Reading a tyrosine-rich strand face with an antibody

Some protein surfaces offer a binder two different problems at once. This one has a face of β-strands studded with tyrosines and greasy side chains, which calls for close-fitting hydrophobic contacts. Around it lie polar loops and a few acidic residues, which call for hydrogen bonds and opposite charge. An antibody that settles here has to satisfy both without crowding either.

The target is a lyase from Nitrosopumilaceae, and the sequence shown may be one domain of it. The binder is an antibody Fv, a heavy-chain and a light-chain variable domain. Every structure and every outcome below was computed by a prediction model, not measured in the laboratory, so whether any of these designs really binds is unknown.

Target sequence: MNGFLFLISLLVLSTGIAYAQPLDQIHSQITSNDDISAVIQLDWNYDELVKKYEIGCVSCIPNTSYFSTETSFNLKNVTAFPNSSYAMLYIIAYDSNDEIIDAKQILVDIKS

Starting design: VH: EVQLVESGGGLVQPGGSLKLSCAASGFTFSYYYIHWVRQASGKGLEWVGRINNKAGGSATAYAASMRGRLTISRDDSKNTAFLQMNSLKSDDTAMYYCVIVIEGNQKQWGQGTLVTVSS VL: DIVMTQSPLSLSVTPGEPASISCRSSQSLYDDLDNGSLEWYLQKPGQSPQPLIYLYYKLASGVPDRFSGSGSGTDFTLKIIRVEAEDAGTYYCMQSGFPRFTFGQGTRLEIK

Modelled complex:
Amino acid sequence: MNGFLFLISLLVLSTGIAYAQPLDQIHSQITSNDDISAVIQLDWNYDELVKKYEIGCVSCIPNTSYFSTETSFNLKNVTAFPNSSYAMLYIIAYDSNDEIIDAKQILVDIKS
Amino acid sequence: EVQLVESGGGLVQPGGSLKLSCAASGFTFSYYYIHWVRQASGKGLEWVGRINNKAGGSATAYAASMRGRLTISRDDSKNTAFLQMNSLKSDDTAMYYCVIVIEGNQKQWGQGTLVTVSS
Amino acid sequence: DIVMTQSPLSLSVTPGEPASISCRSSQSLYDDLDNGSLEWYLQKPGQSPQPLIYLYYKLASGVPDRFSGSGSGTDFTLKIIRVEAEDAGTYYCMQSGFPRFTFGQGTRLEIK
């Protein structure tokens, strides 16, 4: 069993065969926008290997960070970078050992 | 002007404890995450942990290598963050910096405070 | 943690010649829009790190235009068109797309 799992992991790396990662399919939706800040609904697929997620906004002032065990999150008070129309969000997926198994950044256009 | 000043470094024996301070001015301290980064002499930079802002419940996160030996705290009324280090080892000898994230995801660094762990 | 790998670890350059330093991240940072949260720092002896590049390509305040940054996904590059004596020191990449910063090992640049 361990040798088989080792081989599968090695084959994915060496052959370029992509297995679905926990955060491969992130959907974002602006649910409110008042020209100062936005509310962003995020959702993604369940993965049994993920113990928890960290979700936040790096463009926001102040920055934000939250932990959740759910596959969706409603991120409030999202702001874009000062000289950009984009807000930069992130999600980190952690396994049962608190090790990162996937991480994605999400750019959302909140200023037309 | 934004300023971060670390203090509390010094010489300590292995197994000892030390508490570092990061005093801040020139911004609304309670809004900002405070990060700690260290650098051993002649070595690279290593993030050791952070404390979230007041709105984030002042939650902490630590590098895996540091878990269990460090405690980061903050006193927003004094514009100061703290790094409590316990069970110190010789490889904890390093310059310790506090760092904040400012506009445009840019960083402001303090000058650092030196911790020496030696018999 | 997200591992940042720099190459080379040491570089010796004749004044006026170009220099190039690579940084690779273990996780994709910004695939779709080339808006990275990769930064470059120069550290001279006895000093704290000083910013060179943020968002992988933008020059920090006061940085001369002989410095440039580029890259996408997992692969990032710092270039110096014509190296000057004041450029000597150790260069670090850092990812800050997630508020768990990680650094490359550093590249020591020496002037011949």

Residues are numbered sequentially along each chain, not by an antibody numbering scheme. At each step, mutations were made to the working design, the best one so far, and were carried forward only if the prediction favored them.

At the start, heavy-chain R50 formed a salt bridge with target E54, while heavy-chain Y33 lay against N63, T64 and S65. On the other side, light-chain F98 covered Y90, I92, A103, K104 and Q105.

The first step combined heavy-chain G104A with light-chain L29P and G97S. All three old residues made only light contact: G104 with target P82, L29 with Q105, and G97 with V58, Y90 and Q105. The triple mutant is expected to be a weaker binder, and the working design stayed as it was. The model gave no reliable placement for it, so its contacts cannot be read. Replacing flexible glycines and adding a rigid proline may have disturbed the loops.

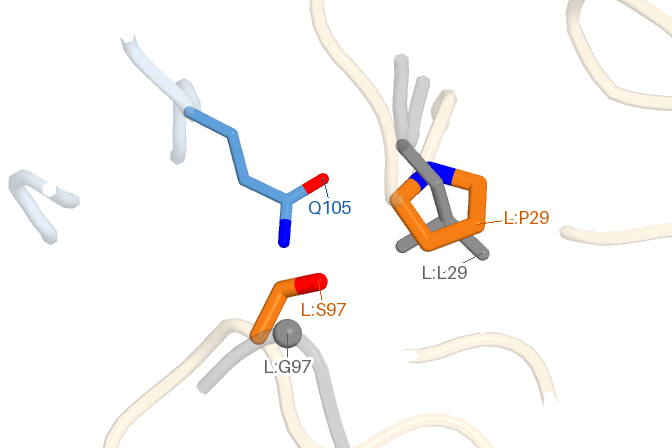
Light-chain L29P and G97S, with the variant laid onto the earlier design's pose: old side chains in gray, new ones in orange, and target Q105 in blue. These views use one predicted model apiece and draw its polar contacts as dashes; a bond that most other predictions lack is treated as absent in the text.

The second step paired heavy-chain Y31D with light-chain F98L. Y31 rested on target P62, and F98 made the broad strand contact described above. Together the mutations are predicted to impair binding, so neither was kept. The new pose was too uncertain to interpret. Both changes gave up aromatic surface, a possible cause, but the pair cannot be separated here.

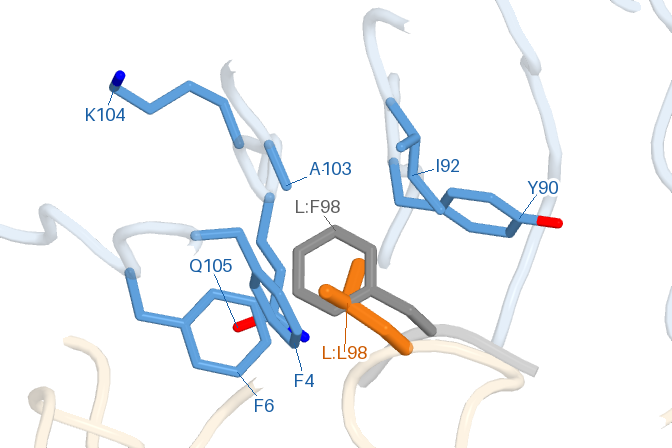
Light-chain F98L, shown with target residues Y90, I92, A103, K104 and Q105.

The third step brought heavy-chain R50I and V101P together with light-chain Y30A. R50 held the salt bridge to target E54 and a hydrogen bond to S65, V101 brushed N63, and Y30 lay on M88 and Q105. This variant is expected to be a weaker binder and was set aside. Its pose was again unreliable, but isoleucine cannot pair with the charge on E54, which probably contributed.

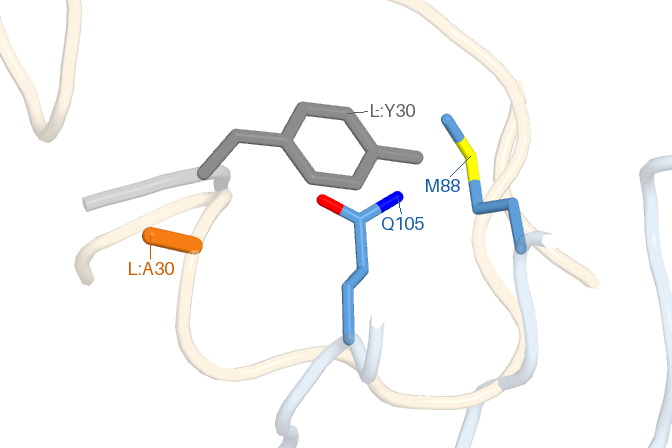
Light-chain Y30A laid onto the earlier design's pose, with target residues M88 and Q105.

The fourth step tried heavy-chain R50N with N53Q. R50 had the same two partners, and the N53 side chain hydrogen-bonded to the backbone of target N63. Binding is predicted to be impaired, and the working design did not change. No trustworthy contacts emerged for the variant. Asparagine is polar but uncharged, so the salt bridge to E54 would again be missing, though N53Q may share the blame.

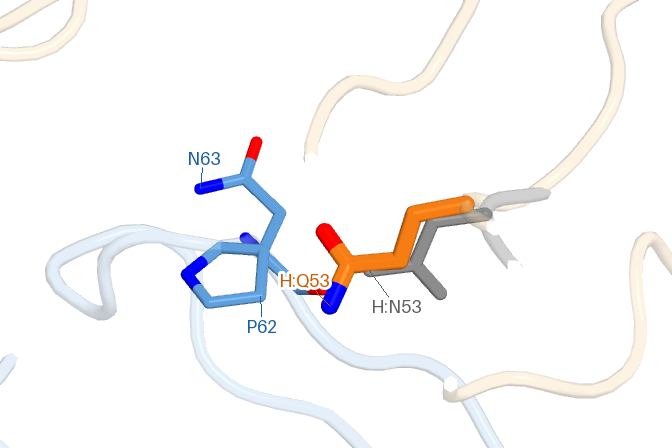
Heavy-chain N53Q laid onto the earlier design's pose, with target residues P62 and N63.

The fifth step joined heavy-chain E103M to light-chain S37W and P99W. E103 sat against target P82, S37 grazed M88 and Q105, and P99 rested on Y90. The result is expected to be a weaker binder, and all three mutations were dropped. The model could not place the variant dependably. Two tryptophans are far bulkier than the serine and proline they replaced, so crowding is a reasonable suspicion.

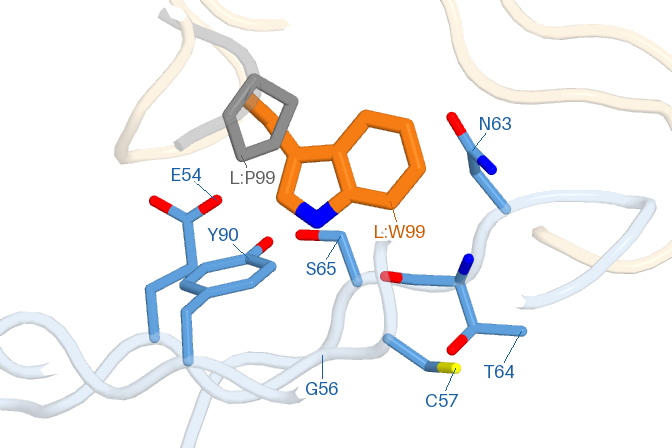
Light-chain P99W laid onto the earlier design's pose, with nearby target residues including Y90, N63 and S65.

The sixth step returned to heavy-chain Y31D, this time with light-chain D32N. Y31 still lay on target P62, whereas D32 had no lasting contact with the target. This pair is predicted to improve binding, and both mutations joined the working design. N32 now lay against I106 and L107, and its side chain hydrogen-bonded to the backbone of L107. D31 on the heavy chain touched nothing steadily. The gain may come from replacing a charged side chain with a neutral one beside hydrophobic residues.

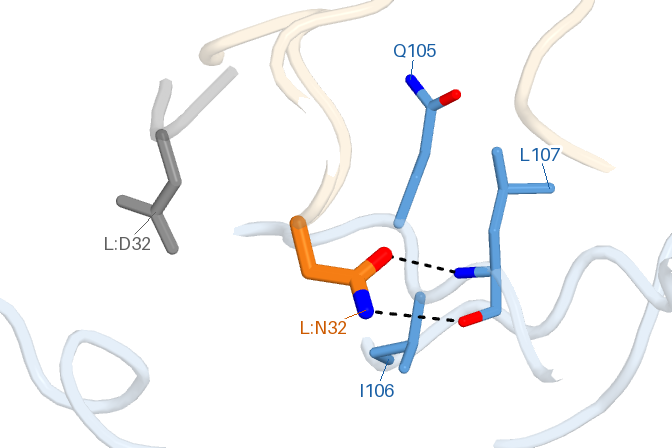
Light-chain D32N, with the old binder laid onto the new pose and target residues Q105, I106 and L107.

The seventh step combined heavy-chain Y33F and E103Y with light-chain D31S. In the new working design, Y33 lay on target N63, E103 grazed P82 and N83, and light-chain D31 lay against Q105 and L107. The triple mutant is predicted to improve binding by a wide margin, and it became the working design. F33 spread over N63, T64 and S65, and Y103 settled on P82, while S31 made no lasting contact. Exchanging an acid for an aromatic ring beside a proline plausibly helped, but no single mutation can take the credit.

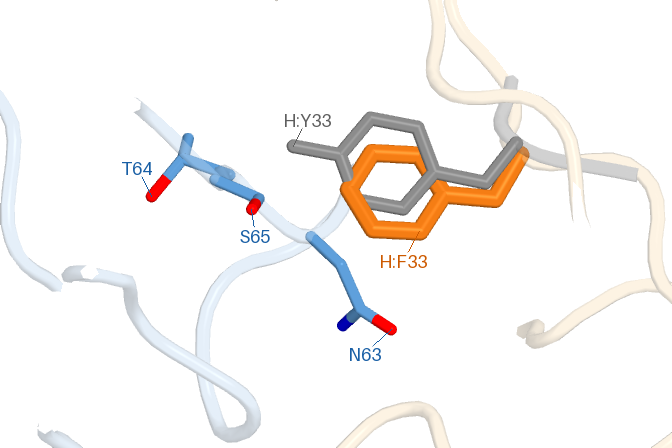
Heavy-chain Y33F, with the old binder laid onto the new pose and target residues N63, T64 and S65.

The eighth step tested heavy-chain Y103R with light-chain N32L and P99R. Y103 lay on target P82 and P99 on Y90, while N32 no longer held a steady contact. The variant is expected to be a much weaker binder, and the working design was retained. Its pose could not be trusted. At position 99, arginine, like tryptophan before it, is much larger than proline and may not fit beside Y90.

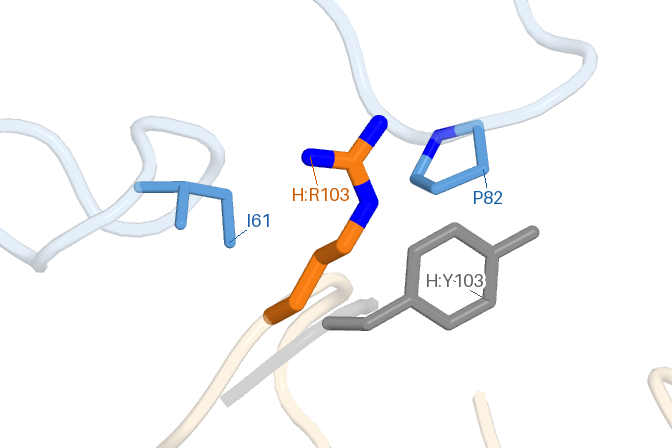
Heavy-chain Y103R, shown with target residues I61 and P82.

The ninth step put heavy-chain Y103D alongside light-chain Y30V. Y103 lay on target P82, and Y30 on L107. Binding is predicted to be severely impaired, so both were rejected. D103 made only slight contact with I61, V30 lost the target altogether, and light-chain N35 came away from F81. Valine lacks the broad aromatic ring of Y30, which may explain part of the loss.

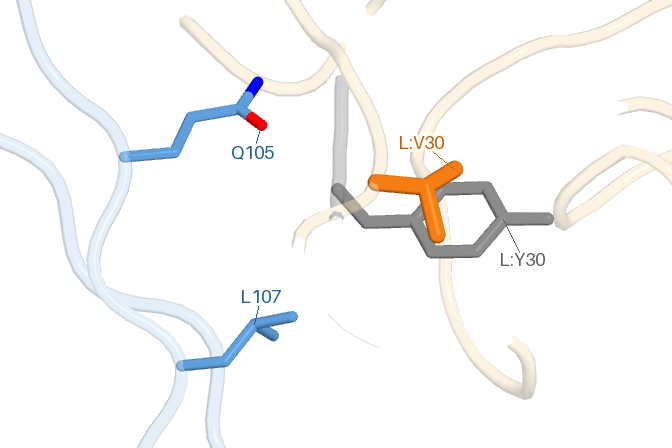
Light-chain Y30V, shown with target residues Q105 and L107.

The tenth step matched heavy-chain N105P with a second try at light-chain F98L. N105 lightly touched target V58 and F81, and F98 still covered Y90, I92, A103, K104 and Q105. The pair is expected to be a much weaker binder and was not carried forward. With no dependable pose, the contacts offer no explanation. Proline's rigidity could have upset the heavy-chain loop.

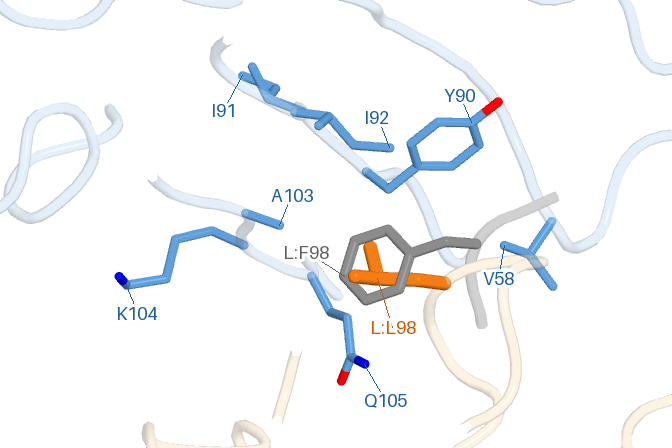
Light-chain F98L, shown with target residues Y90, I92, A103, K104 and Q105.

The eleventh step changed heavy-chain F33N and light-chain L33I. F33 lay across target N63, T64 and S65, while L33 had no steady contact. The double mutant is predicted to improve binding, and both mutations were kept. N33 touched its three neighbors only lightly, but the side chain of heavy-chain N52 now hydrogen-bonded to the backbone of S65, and heavy-chain Y32 reached P62. I33 lay on Y86 and L107, a hydrophobic match that may have helped.

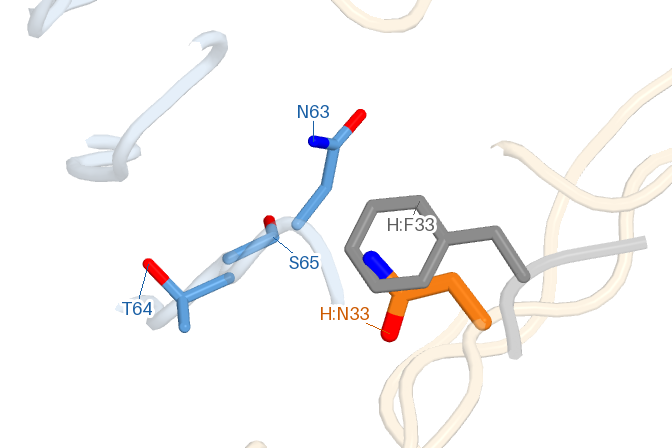
Heavy-chain F33N, shown with target residues N63, T64 and S65.

The twelfth step paired heavy-chain N52S with light-chain Y30R. N52 held that hydrogen bond and also lay against target S65, while Y30 lightly touched Q105. This variant is expected to be a much weaker binder, and the working design stood. The whole pose shifted: S52 only grazed N63, R30 only grazed K104 and Q105, and heavy-chain Y32, V101 and Y103 lost their contacts. Serine's shorter side chain did not keep the bond to S65, a likely part of the trouble.

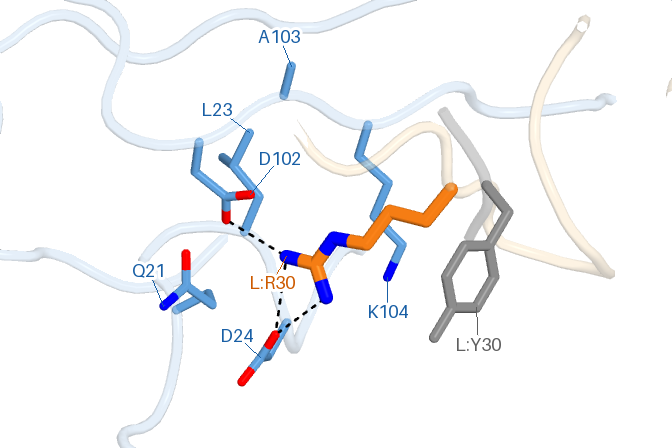
Light-chain Y30R, with the old binder laid onto the new pose and nearby target residues including A103 and K104.

The thirteenth step enlarged two small heavy-chain residues, with G56I and A59Y. G56 lightly touched target S65 and Y66, and A59 lay on F67. Binding is predicted to be severely impaired, and neither mutation was adopted. The model found no dependable arrangement. Both new side chains are much larger, so a clash with the nearby surface is the simplest inference.

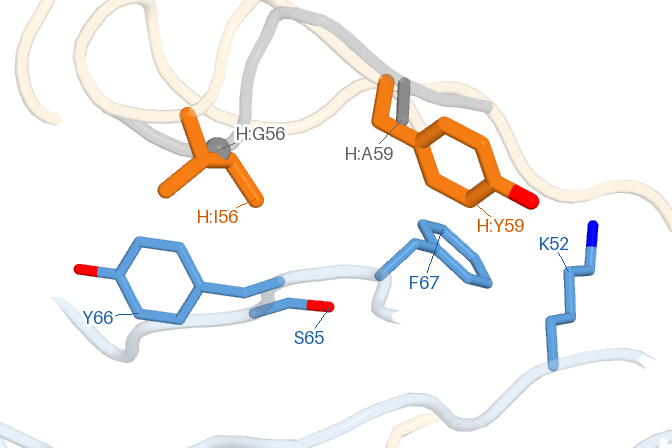
Heavy-chain G56I and A59Y laid onto the earlier design's pose, with target residues S65, Y66 and F67.

The fourteenth step brought back heavy-chain Y103D and light-chain F98L, now together. Y103 lay on target I61 and P82, and F98 on its usual five strand residues. The combination is predicted to improve binding, and it entered the working design. D103 kept I61 but lost P82, and L98 kept only Y90, while light-chain R100 gained a contact with I92. Fewer contacts at the mutated positions do not explain a gain. The smaller leucine may have left room for R100.

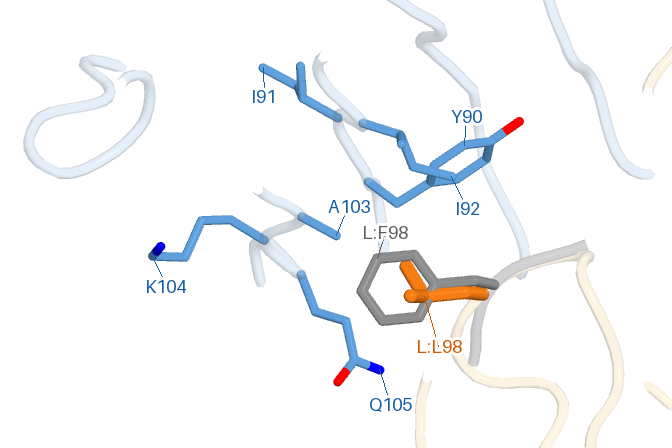
Light-chain F98L, shown with target residues Y90, I92, A103, K104 and Q105.

The fifteenth step restored the phenylalanine with heavy-chain N33F and added light-chain Y56D. N33 hydrogen-bonded to target S65, and Y56 had no steady contact. The pair is expected to be a much weaker binder, so the working design was left alone. F33 lay on N63 and T64, but the pose shifted, and heavy-chain N52, R67 and D103 lost contacts with S65, D98 and I61. Phenylalanine cannot replace the side-chain hydrogen bond of N33, which may matter in this setting.

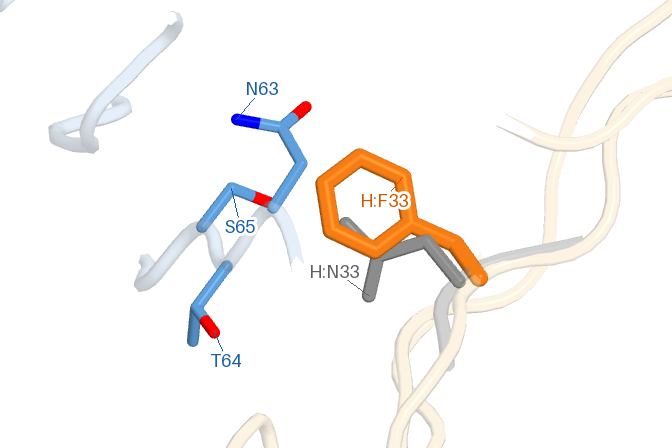
Heavy-chain N33F, shown with target residues N63, T64 and S65.

The best design overall was therefore the one from the fourteenth step, predicted to be a much stronger binder than the starting antibody.

Final design: VH: EVQLVESGGGLVQPGGSLKLSCAASGFTFSDYNIHWVRQASGKGLEWVGRINNKAGGSATAYAASMRGRLTISRDDSKNTAFLQMNSLKSDDTAMYYCVIVIDGNQKQWGQGTLVTVSS VL: DIVMTQSPLSLSVTPGEPASISCRSSQSLYSNIDNGSLEWYLQKPGQSPQPLIYLYYKLASGVPDRFSGSGSGTDFTLKIIRVEAEDAGTYYCMQSGLPRFTFGQGTRLEIK

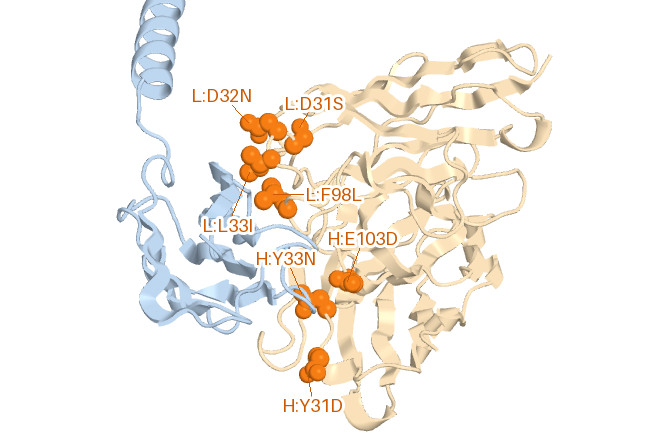
The whole final complex, with the target in pale blue, the binder in pale orange, and the side chains that differ from the start as orange spheres.

What the predictions favor is a division of labor. On the heavy chain, position 50 wants a positive charge for target E54: R50 kept that salt bridge to the end, and both neutral replacements came in weaker variants. Positions 33 and 52 favor asparagine for hydrogen bonds to S65, although F33 also served well in an earlier setting. Position 59 should stay small beside F67, and position 56 probably should too. R67 adds a salt bridge to E99.

On the light chain, position 30 favors tyrosine, which finally lay on M88 and L107; alanine, valine and arginine all appeared in weaker variants. Position 33 suits isoleucine against Y86 and L107, and position 99 suits compact proline against Y90. Fewer acids at positions 31 and 32 accompanied gains, but always with other mutations.

The things to avoid are losing the charge at heavy-chain 50, bulk where glycine, alanine or proline fits, and prolines introduced into the binding loops. Most of these lessons come from combined mutations and remain tentative. Light-chain F98L and heavy-chain Y103D each appeared in weaker variants before appearing together in a stronger one, so a side chain is best judged with its surroundings.